Nanobody variants against a Pseudomonas DUF1652 domain-containing protein

The chemical problem at this site is that carboxylates and hydrophobic side chains sit side by side, spread over helices, a strand and loops. Any binder covering such a surface displaces water from both kinds of group. The target is a DUF1652 domain-containing protein from Pseudomonas, and the binder is a 125-residue nanobody.

Target sequence: MTSNMDLRPIIEAAFLPMKCVCDFVSAGLMTIRISNPVTETEEFTFTGIDTTALVTIRDIVGLILEVKAEMRLRRSAFYLHPRGR

Starting nanobody: EVQLVESGGGVVQPGRSLRLSCAASGFVFSGARMHWVRQAPGKGLEWIGNINDRGNTNYNPSLKSLVTISRDDSTNTLYLQMNSLRAEDTAIYYCARGKRFEIPNPSSPESIIYWGKGTLVTVSS

This is the structural model for those sequences.
């Protein structure tokens, strides 16, 4: 597997039209920040992503799908409230 | 295809120790956050603890003195060491793979994306 694959353009393109920024915080760790492109507010932040585990395109797609599923859960939790809390 | 296969369960006498294993395949084990969870008969899920890709562990405070989680990245194996077993430790023990990103509450079910099939531990006098 190539050690020189650029993760940034692949991941950042996957979240359009939302603005996605990959921040390489330290060796082997990445934070994904997702912002509303109109209001410019940061809506989602995903920390602690181990880039050394992103070896194949399948791994990168797996990460993208996990992040999208989490975004969906956070958005929908607000709308599924029969309980009045 | 992700697979998590627990082993080492069985019947043990109170006061004894037991080590459970979890064989992992279908993902990069060395980069994954891994969990142990148990479910006693007729009860809800109880989170035991986790271990991250760097070997750092977090434990359920009520179980911290009784359990140790470790990993061997060369064999893709997760371990749970349990000591001084009691009847209330009777449960199905599950190995689990956590999400690729941090979750604020690691004991929450939403921190887990894949579950093993479980191994039964019966502590019987």
């Amino acid at each position: 597997m190539t050690s020189n694959m650029d993760l940034r353009p692949i991941i950042e393109a996957a979240f359009l039209p939302m603005k996605c920024v990959c921040d390489f915080v330290s060796a082997g760790l990445m934070t994904i920040r997702i912002s509303n492109p109109v209001t410019e507010t940061e809506e989602f932040t995903f920390t602690g992503i181990d880039t050394t585990a992103l070896v194949t395109i399948r791994d990168i797609v797996g990460l993208i799908l996990e992040v999208k599923a989490e975004m969906r859960l956070r958005r929908s939790a607000f709308y599924l409230h029969p309980r009045g809390r | 295809e992700v697979q998590l296969v627990e082993s080492g369960g069985g019947v043990v006498q109170p006061g004894r120790s037991l080590r459970l294993s979890c064989a992992a395949s279908g993902f990069v084990f060395s980069g994954a956050r891994m969990h142990w969870v148990r479910q006693a008969p007729g009860k809800g899920l109880e989170w035991i603890g986790n271990i991250n890709d760097r070997g750092n562990t977090n434990y359920n405070p009520s179980l911290k003195s009784l359990v140790t989680i470790s990993r061997d990245d060369s064999t893709n194996t997760l371990y749970l060491q349990m000591n001084s077993l009691r009847a209330e430790d009777t449960a199905i023990y599950y190995c689990a793979r956590g999400k690729r990103f941090e979750i604020p509450n690691p004991s929450s079910p939403e921190s887990i994306i894949y579950w093993g099939k479980g191994t039964l531990v019966t502590v019987s006098s």

All structures and binding changes here are computed predictions, not measurements. Numbering runs sequentially along each chain rather than by an antibody scheme. Each step makes one or more swaps in the best nanobody so far, which I call the reference, and is compared with it.

Step 1. Swap K to S at position 99 and the nanobody ends up a weaker predicted binder. In the reference, this CDR3 lysine forms a salt bridge with target E70. Serine is short and neutral, so losing that pairing is the likely cost, though the variant has no reliable modelled position. K99 stays.

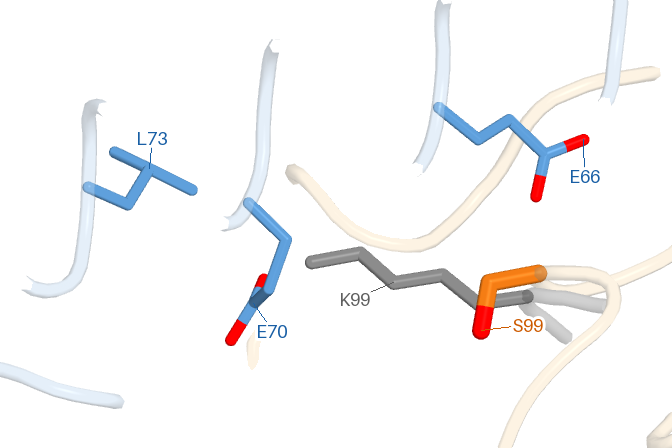
K to S at position 99, with the old side chain in gray, the new one in orange, and target E66, E70 and L73 in blue. Dashes in these pictures mark polar contacts in a single prediction; the discussion ignores those that don't recur across predictions.

Step 2. The effect of R to S at position 97 with I to L at position 103 is reduced predicted binding. Both are in CDR3, where R97 forms a salt bridge with target E66 and I103 only grazes target E70 and R74. The missing charge is the more plausible cause, but the swaps come together and the new complex is uncertain. Neither is kept.

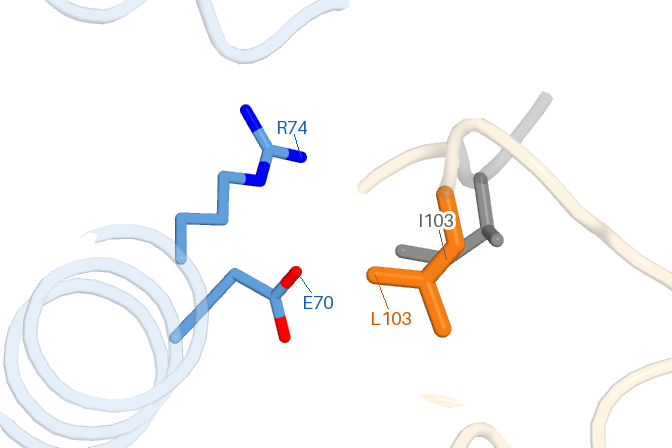
I to L at position 103, beside target E70 and R74.

Step 3. The binder bearing R to K at position 54 and F to L at position 101 is predicted to stick far worse than the reference. R54 in CDR2 just brushes target A27 and L29, whereas F101 in CDR3 nestles among target F46, I49, E66, V67 and E70. That makes the lost ring the main suspect, although this pair cannot prove it and the variant's placement is unresolved. Both swaps are dropped.

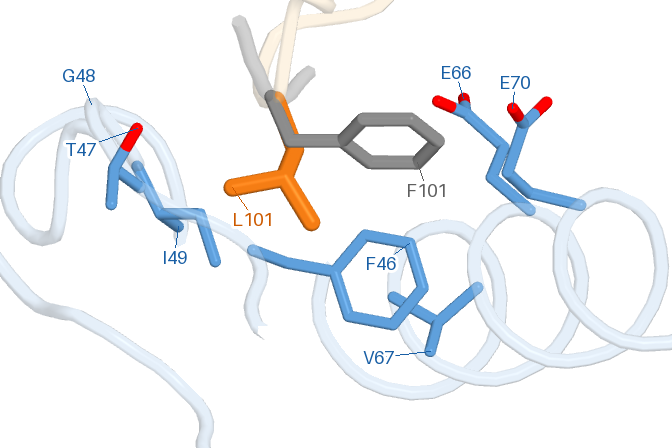
F to L at position 101, overlaid on the reference pose, with target F46, I49, E66, V67 and E70.

Step 4. Predicted affinity for the variant with R to Y at position 100 goes down. This CDR3 arginine lies against target G62, L63 and E66, and holds E66 through both a backbone hydrogen bond and a salt bridge. Tyrosine offers bulk but no positive charge, which may account for the loss; its own contacts cannot be assigned with confidence. R100 stays.

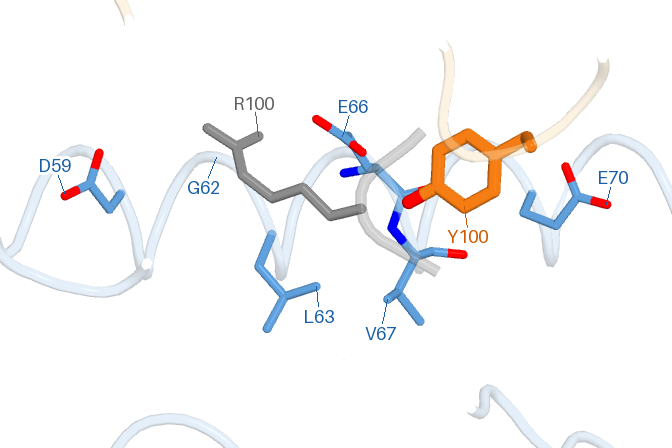
R to Y at position 100, superimposed on the reference pose, with target G62, L63 and E66.

Step 5. Consider V to P at position 28 with R to V at position 54. Relative to the reference, predicted affinity is lowered. V28 in CDR1 only skims target A53 and D59, and binder R54 is similarly marginal at target A27 and L29. Proline might constrain the loop, but such light contacts do not explain the result, and no dependable pose emerges. The reference is unchanged.

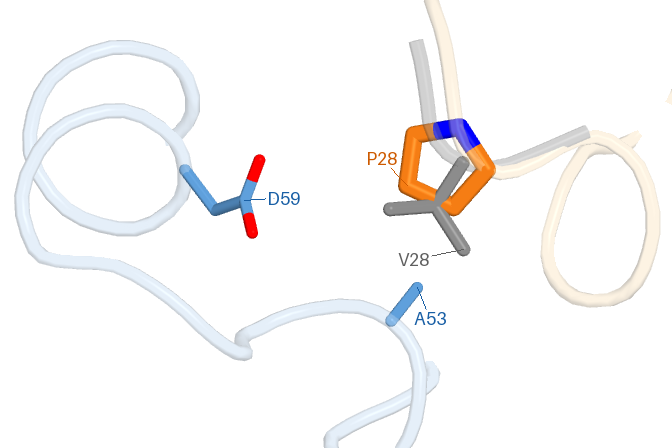
V to P at position 28, near target A53 and D59.

Step 6. Swap F to V at position 101 and you get a far weaker predicted binder. The phenylalanine spans from target F46 on the strand to V67 and its helical neighbours. A short, branched valine probably cannot fill that space, although where this variant would sit is unclear. F101 stays.

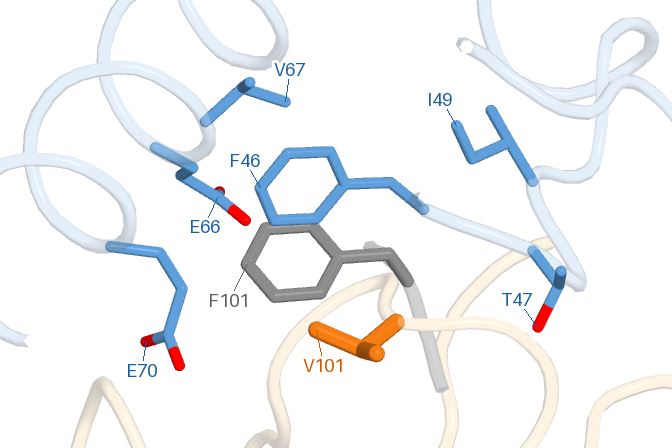
F to V at position 101, laid onto the reference pose, with target F46, I49, E66, V67 and E70.

Step 7. The effect of F to H at position 101 is a large reduction in predicted binding. Histidine keeps a flat ring, but a smaller and more polar one, presumably a poor match for the hydrophobic target residues F46, I49 and V67 that phenylalanine touches. The model cannot place the variant securely, and the swap is discarded.

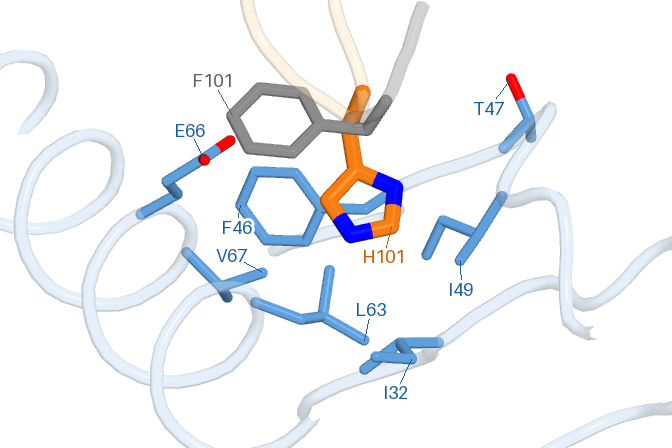
F to H at position 101, overlaid on the reference pose, with target F46, I49, L63 and V67.

Step 8. The binder bearing A to L at position 32 and D to R at position 53 is predicted to stick better than the reference. In CDR2, D53 presses its negative charge close to target D50. Arginine keeps the packing and turns that like-charge encounter into a salt bridge. Position 32 in CDR1 makes no consistent target contact before or after, and binder R100 loses its packing against target G62. Charge reversal is the natural explanation, but the pair does not isolate it. Both swaps enter the new reference.

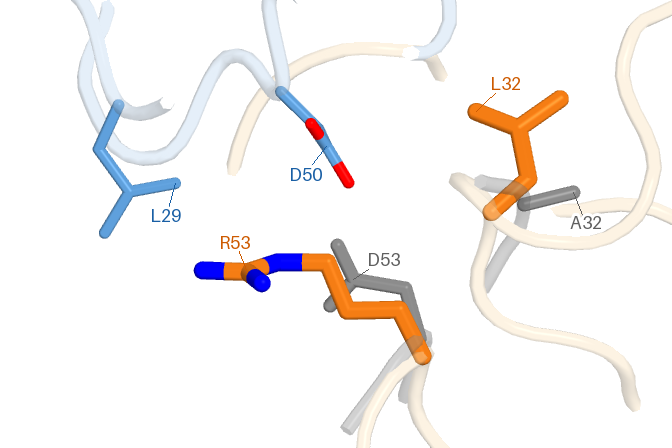
D to R at position 53 and A to L at position 32, with target L29 and D50.

Step 9. Predicted affinity for the variant with R to Y at position 53 goes down sharply. Tyrosine could in principle lie against target D50, but it cannot replace arginine's salt bridge. The variant's geometry is uncertain, yet the drop suggests that bulk alone is not enough opposite this carboxylate. R53 stays.

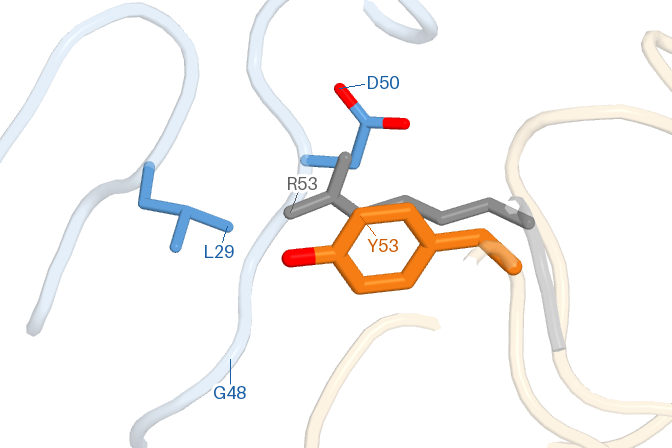
R to Y at position 53, beside target L29, G48 and D50.

Step 10. Consider F to Y at position 101. Predicted affinity is greatly lowered. The only addition is a hydroxyl on the ring that sits among target F46, I49 and V67. It may lack room there, or be buried without a hydrogen-bond partner; no trustworthy pose is available to decide. The reference keeps phenylalanine.

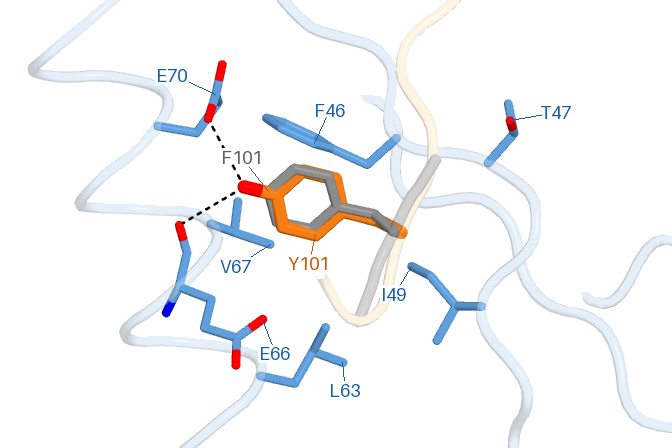
F to Y at position 101, among target F46, I49, L63 and V67.

Step 11. Swap R to K at position 100 and the nanobody ends up a far weaker predicted binder. The arginine rests on target L63 and E66 and pairs with the E66 carboxylate. Lysine preserves the charge, so I infer that the size and flat shape of the guanidinium group matter too. The lysine's contacts remain undetermined, and R100 stays.

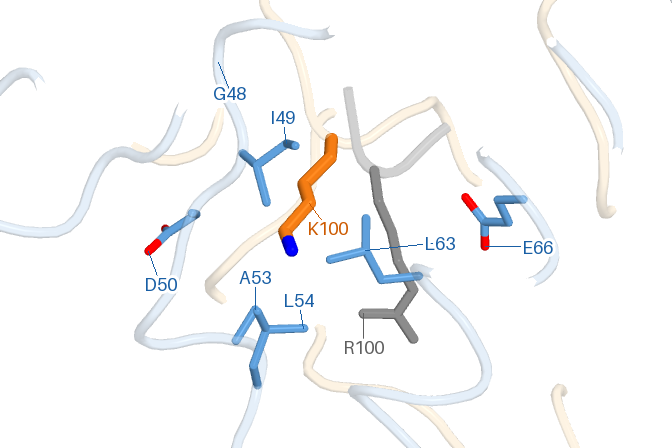
R to K at position 100, laid onto the reference pose, with target A53, L54, L63 and E66.

Step 12. The effect of F to L at position 101, now made alone, is greatly reduced predicted binding. So this swap can do heavy damage without its partner from step 3. Leucine is hydrophobic but probably cannot reproduce the ring's broad fit against target F46, I49 and V67. Again the complex is poorly defined, and F101 stays.

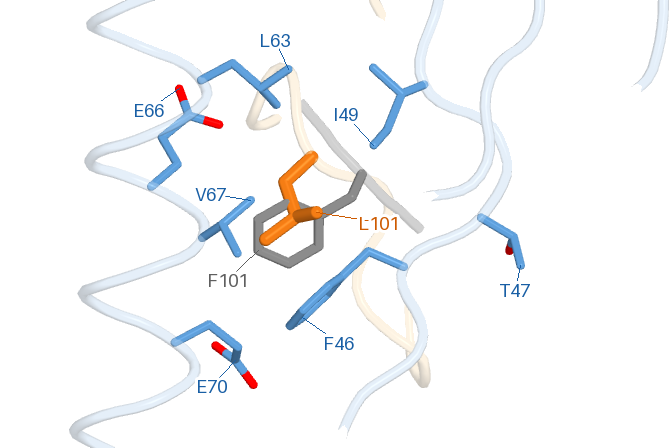
F to L at position 101, with target F46, I49, L63 and V67.

Step 13. The binder bearing R to I at position 53 and R to S at position 100 is expected to stick far worse than the reference. The swaps remove the charges that pair with target D50 and E66, along with the long side chain lying on target L63. Either could hurt, and with no clear pose or single-swap counterparts I cannot divide the blame. Both arginines stay.

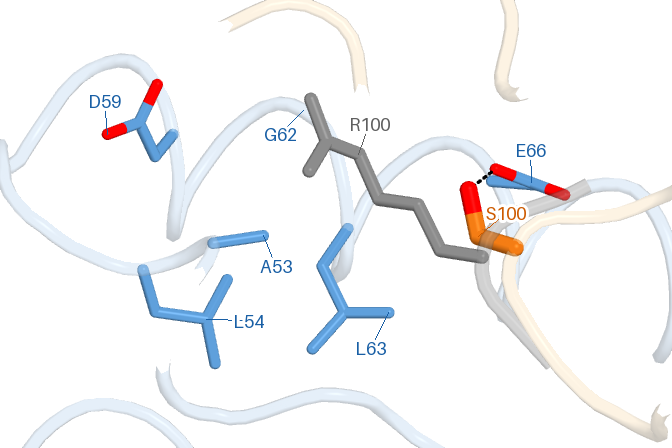
R to S at position 100, near target A53, G62, L63 and E66.

Step 14. Predicted affinity for the variant with I to A at position 113 goes up. The CDR3 isoleucine leans on target E66, while alanine hardly reaches it. Elsewhere, binder L32 now settles against target A53. Trimming a bulky hydrophobic group beside a carboxylate may let the nanobody seat itself better. A113 is carried into the new reference.

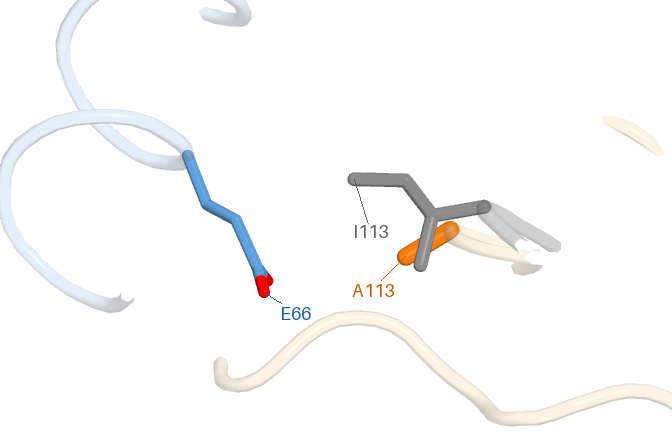
I to A at position 113, beside target E66.

Step 15. Consider G to A at position 31. Relative to the reference, predicted affinity is raised. The CDR1 glycine makes only glancing contact with target D50 and A53, whereas alanine packs against A53. Binder Y114 also gains contact with target E66. The added methyl plausibly fills a small gap and may steady the loop. This variant becomes the reference.

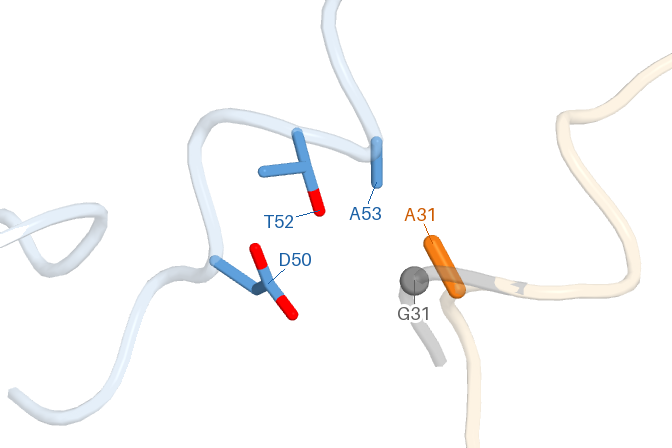
G to A at position 31, with target D50, T52 and A53.

Step 16. Swap R to N at position 100 and you get a far weaker predicted binder. In the current reference, the arginine hydrogen-bonds to the backbone of target A53 in addition to engaging target L63 and E66. Asparagine is polar but probably too small to cover that stretch, though its placement is unreliable. R100 stays.

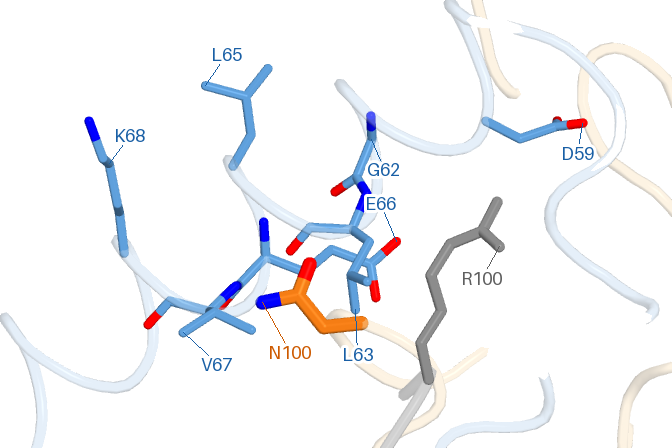
R to N at position 100, superimposed on the reference pose, with target D59, G62, L63 and E66.

Step 17. The effect of L to V at position 32 is a large reduction in predicted binding. Leucine reaches target A53, while the shorter valine makes no lasting contact. Binder V28 also loses its packing on target V55, and binder R100 trades its hydrogen bond to the target backbone at A53 for one at D59. The leucine therefore seems to support the surrounding interface, and it is retained.

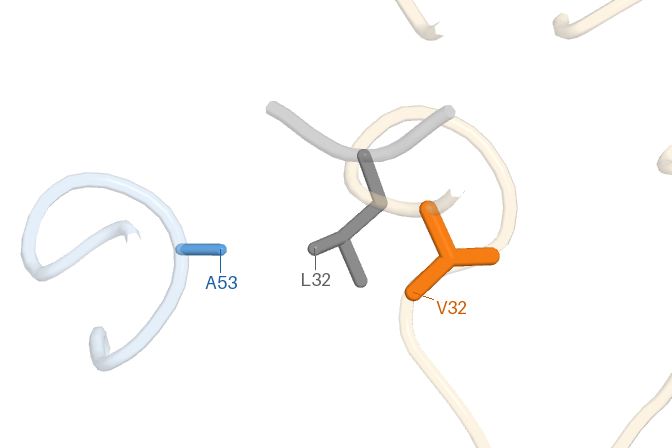
L to V at position 32, near target A53.

Step 18. The binder bearing A to G at position 113 is predicted to stick far worse than the reference. Alanine's faint contact with target E66 disappears, as does the packing of neighbouring binder Y114 on that residue. Glycine may make this part of CDR3 too flexible. Taken with step 14, this suggests that a small side chain suits the position better than a large one or none. A113 stays.

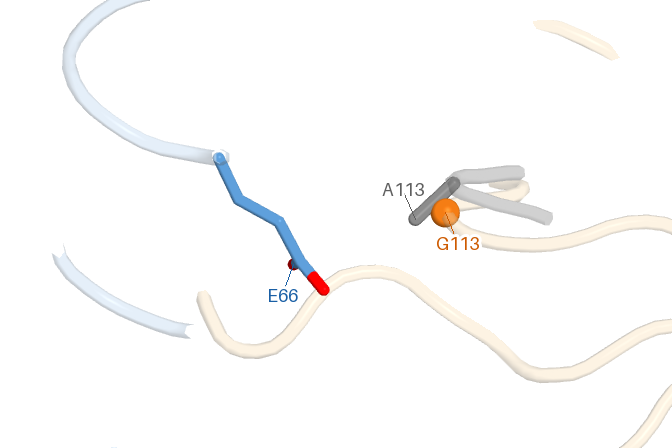
A to G at position 113, beside target E66.

Step 19. Predicted affinity for the variant with R to F at position 100 goes down. Phenylalanine lies against target A53, L54, G62, L63 and E66 and keeps the backbone hydrogen bond to E66. However, the salt bridge and the hydrogen bond to the target A53 backbone are gone, and binder Y114 comes off target E66. A large flat group seems to replace part of what arginine does, which fits the aromatic swaps costing less than lysine or asparagine, albeit against different references. R100 stays.

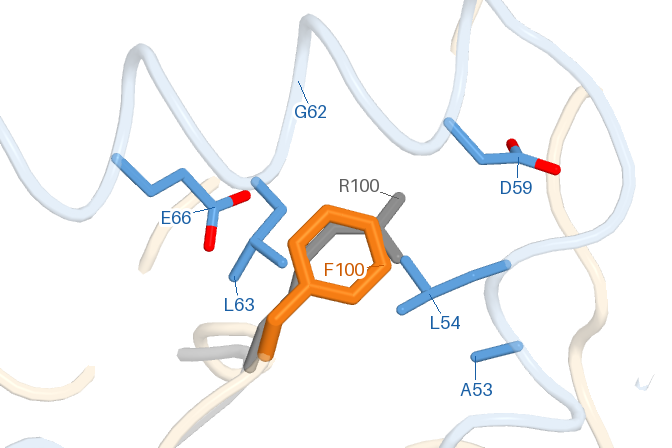
R to F at position 100, with target A53, L54, G62, L63 and E66.

The best design of the series is the reference from step 15. It carries G to A at position 31, A to L at position 32, D to R at position 53 and I to A at position 113. Its predicted binding is far better than the start's, and its interface is modelled with confidence.

Final nanobody: EVQLVESGGGVVQPGRSLRLSCAASGFVFSALRMHWVRQAPGKGLEWIGNINRRGNTNYNPSLKSLVTISRDDSTNTLYLQMNSLRAEDTAIYYCARGKRFEIPNPSSPESIAYWGKGTLVTVSS

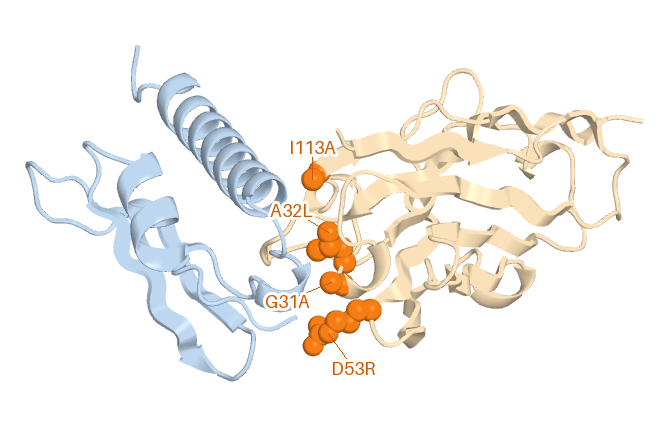
The whole final complex, with the target in pale blue, the binder in pale orange, and side chains that differ from the start as orange spheres.

The predictions favor a binder that meets this target's carboxylates with positive charge: binder R53 opposite target D50, binder R97 and R100 opposite target E66, and binder K99 opposite target E70. Position 100 does best with arginine specifically, apparently for its combination of reach, flat surface and hydrogen bonding. Position 101 calls for phenylalanine against target F46, I49 and V67. Beside it, binder E102 pairs backbone to backbone with target T47, though no swap tests it.

Around that core, the predictions favor closely sized nonpolar side chains: binder V28, A31 and L32 gathered on target A53, and alanine at 113 next to the Y114 that rests on target E66. They argue against an acid facing target D50, stripping the interface of its basic residues, shortening L32, or putting either isoleucine or glycine at 113. Above all, avoid assuming that a swap is safe because it looks conservative, since lysine at 100 and tyrosine or leucine at 101 all bring large predicted losses.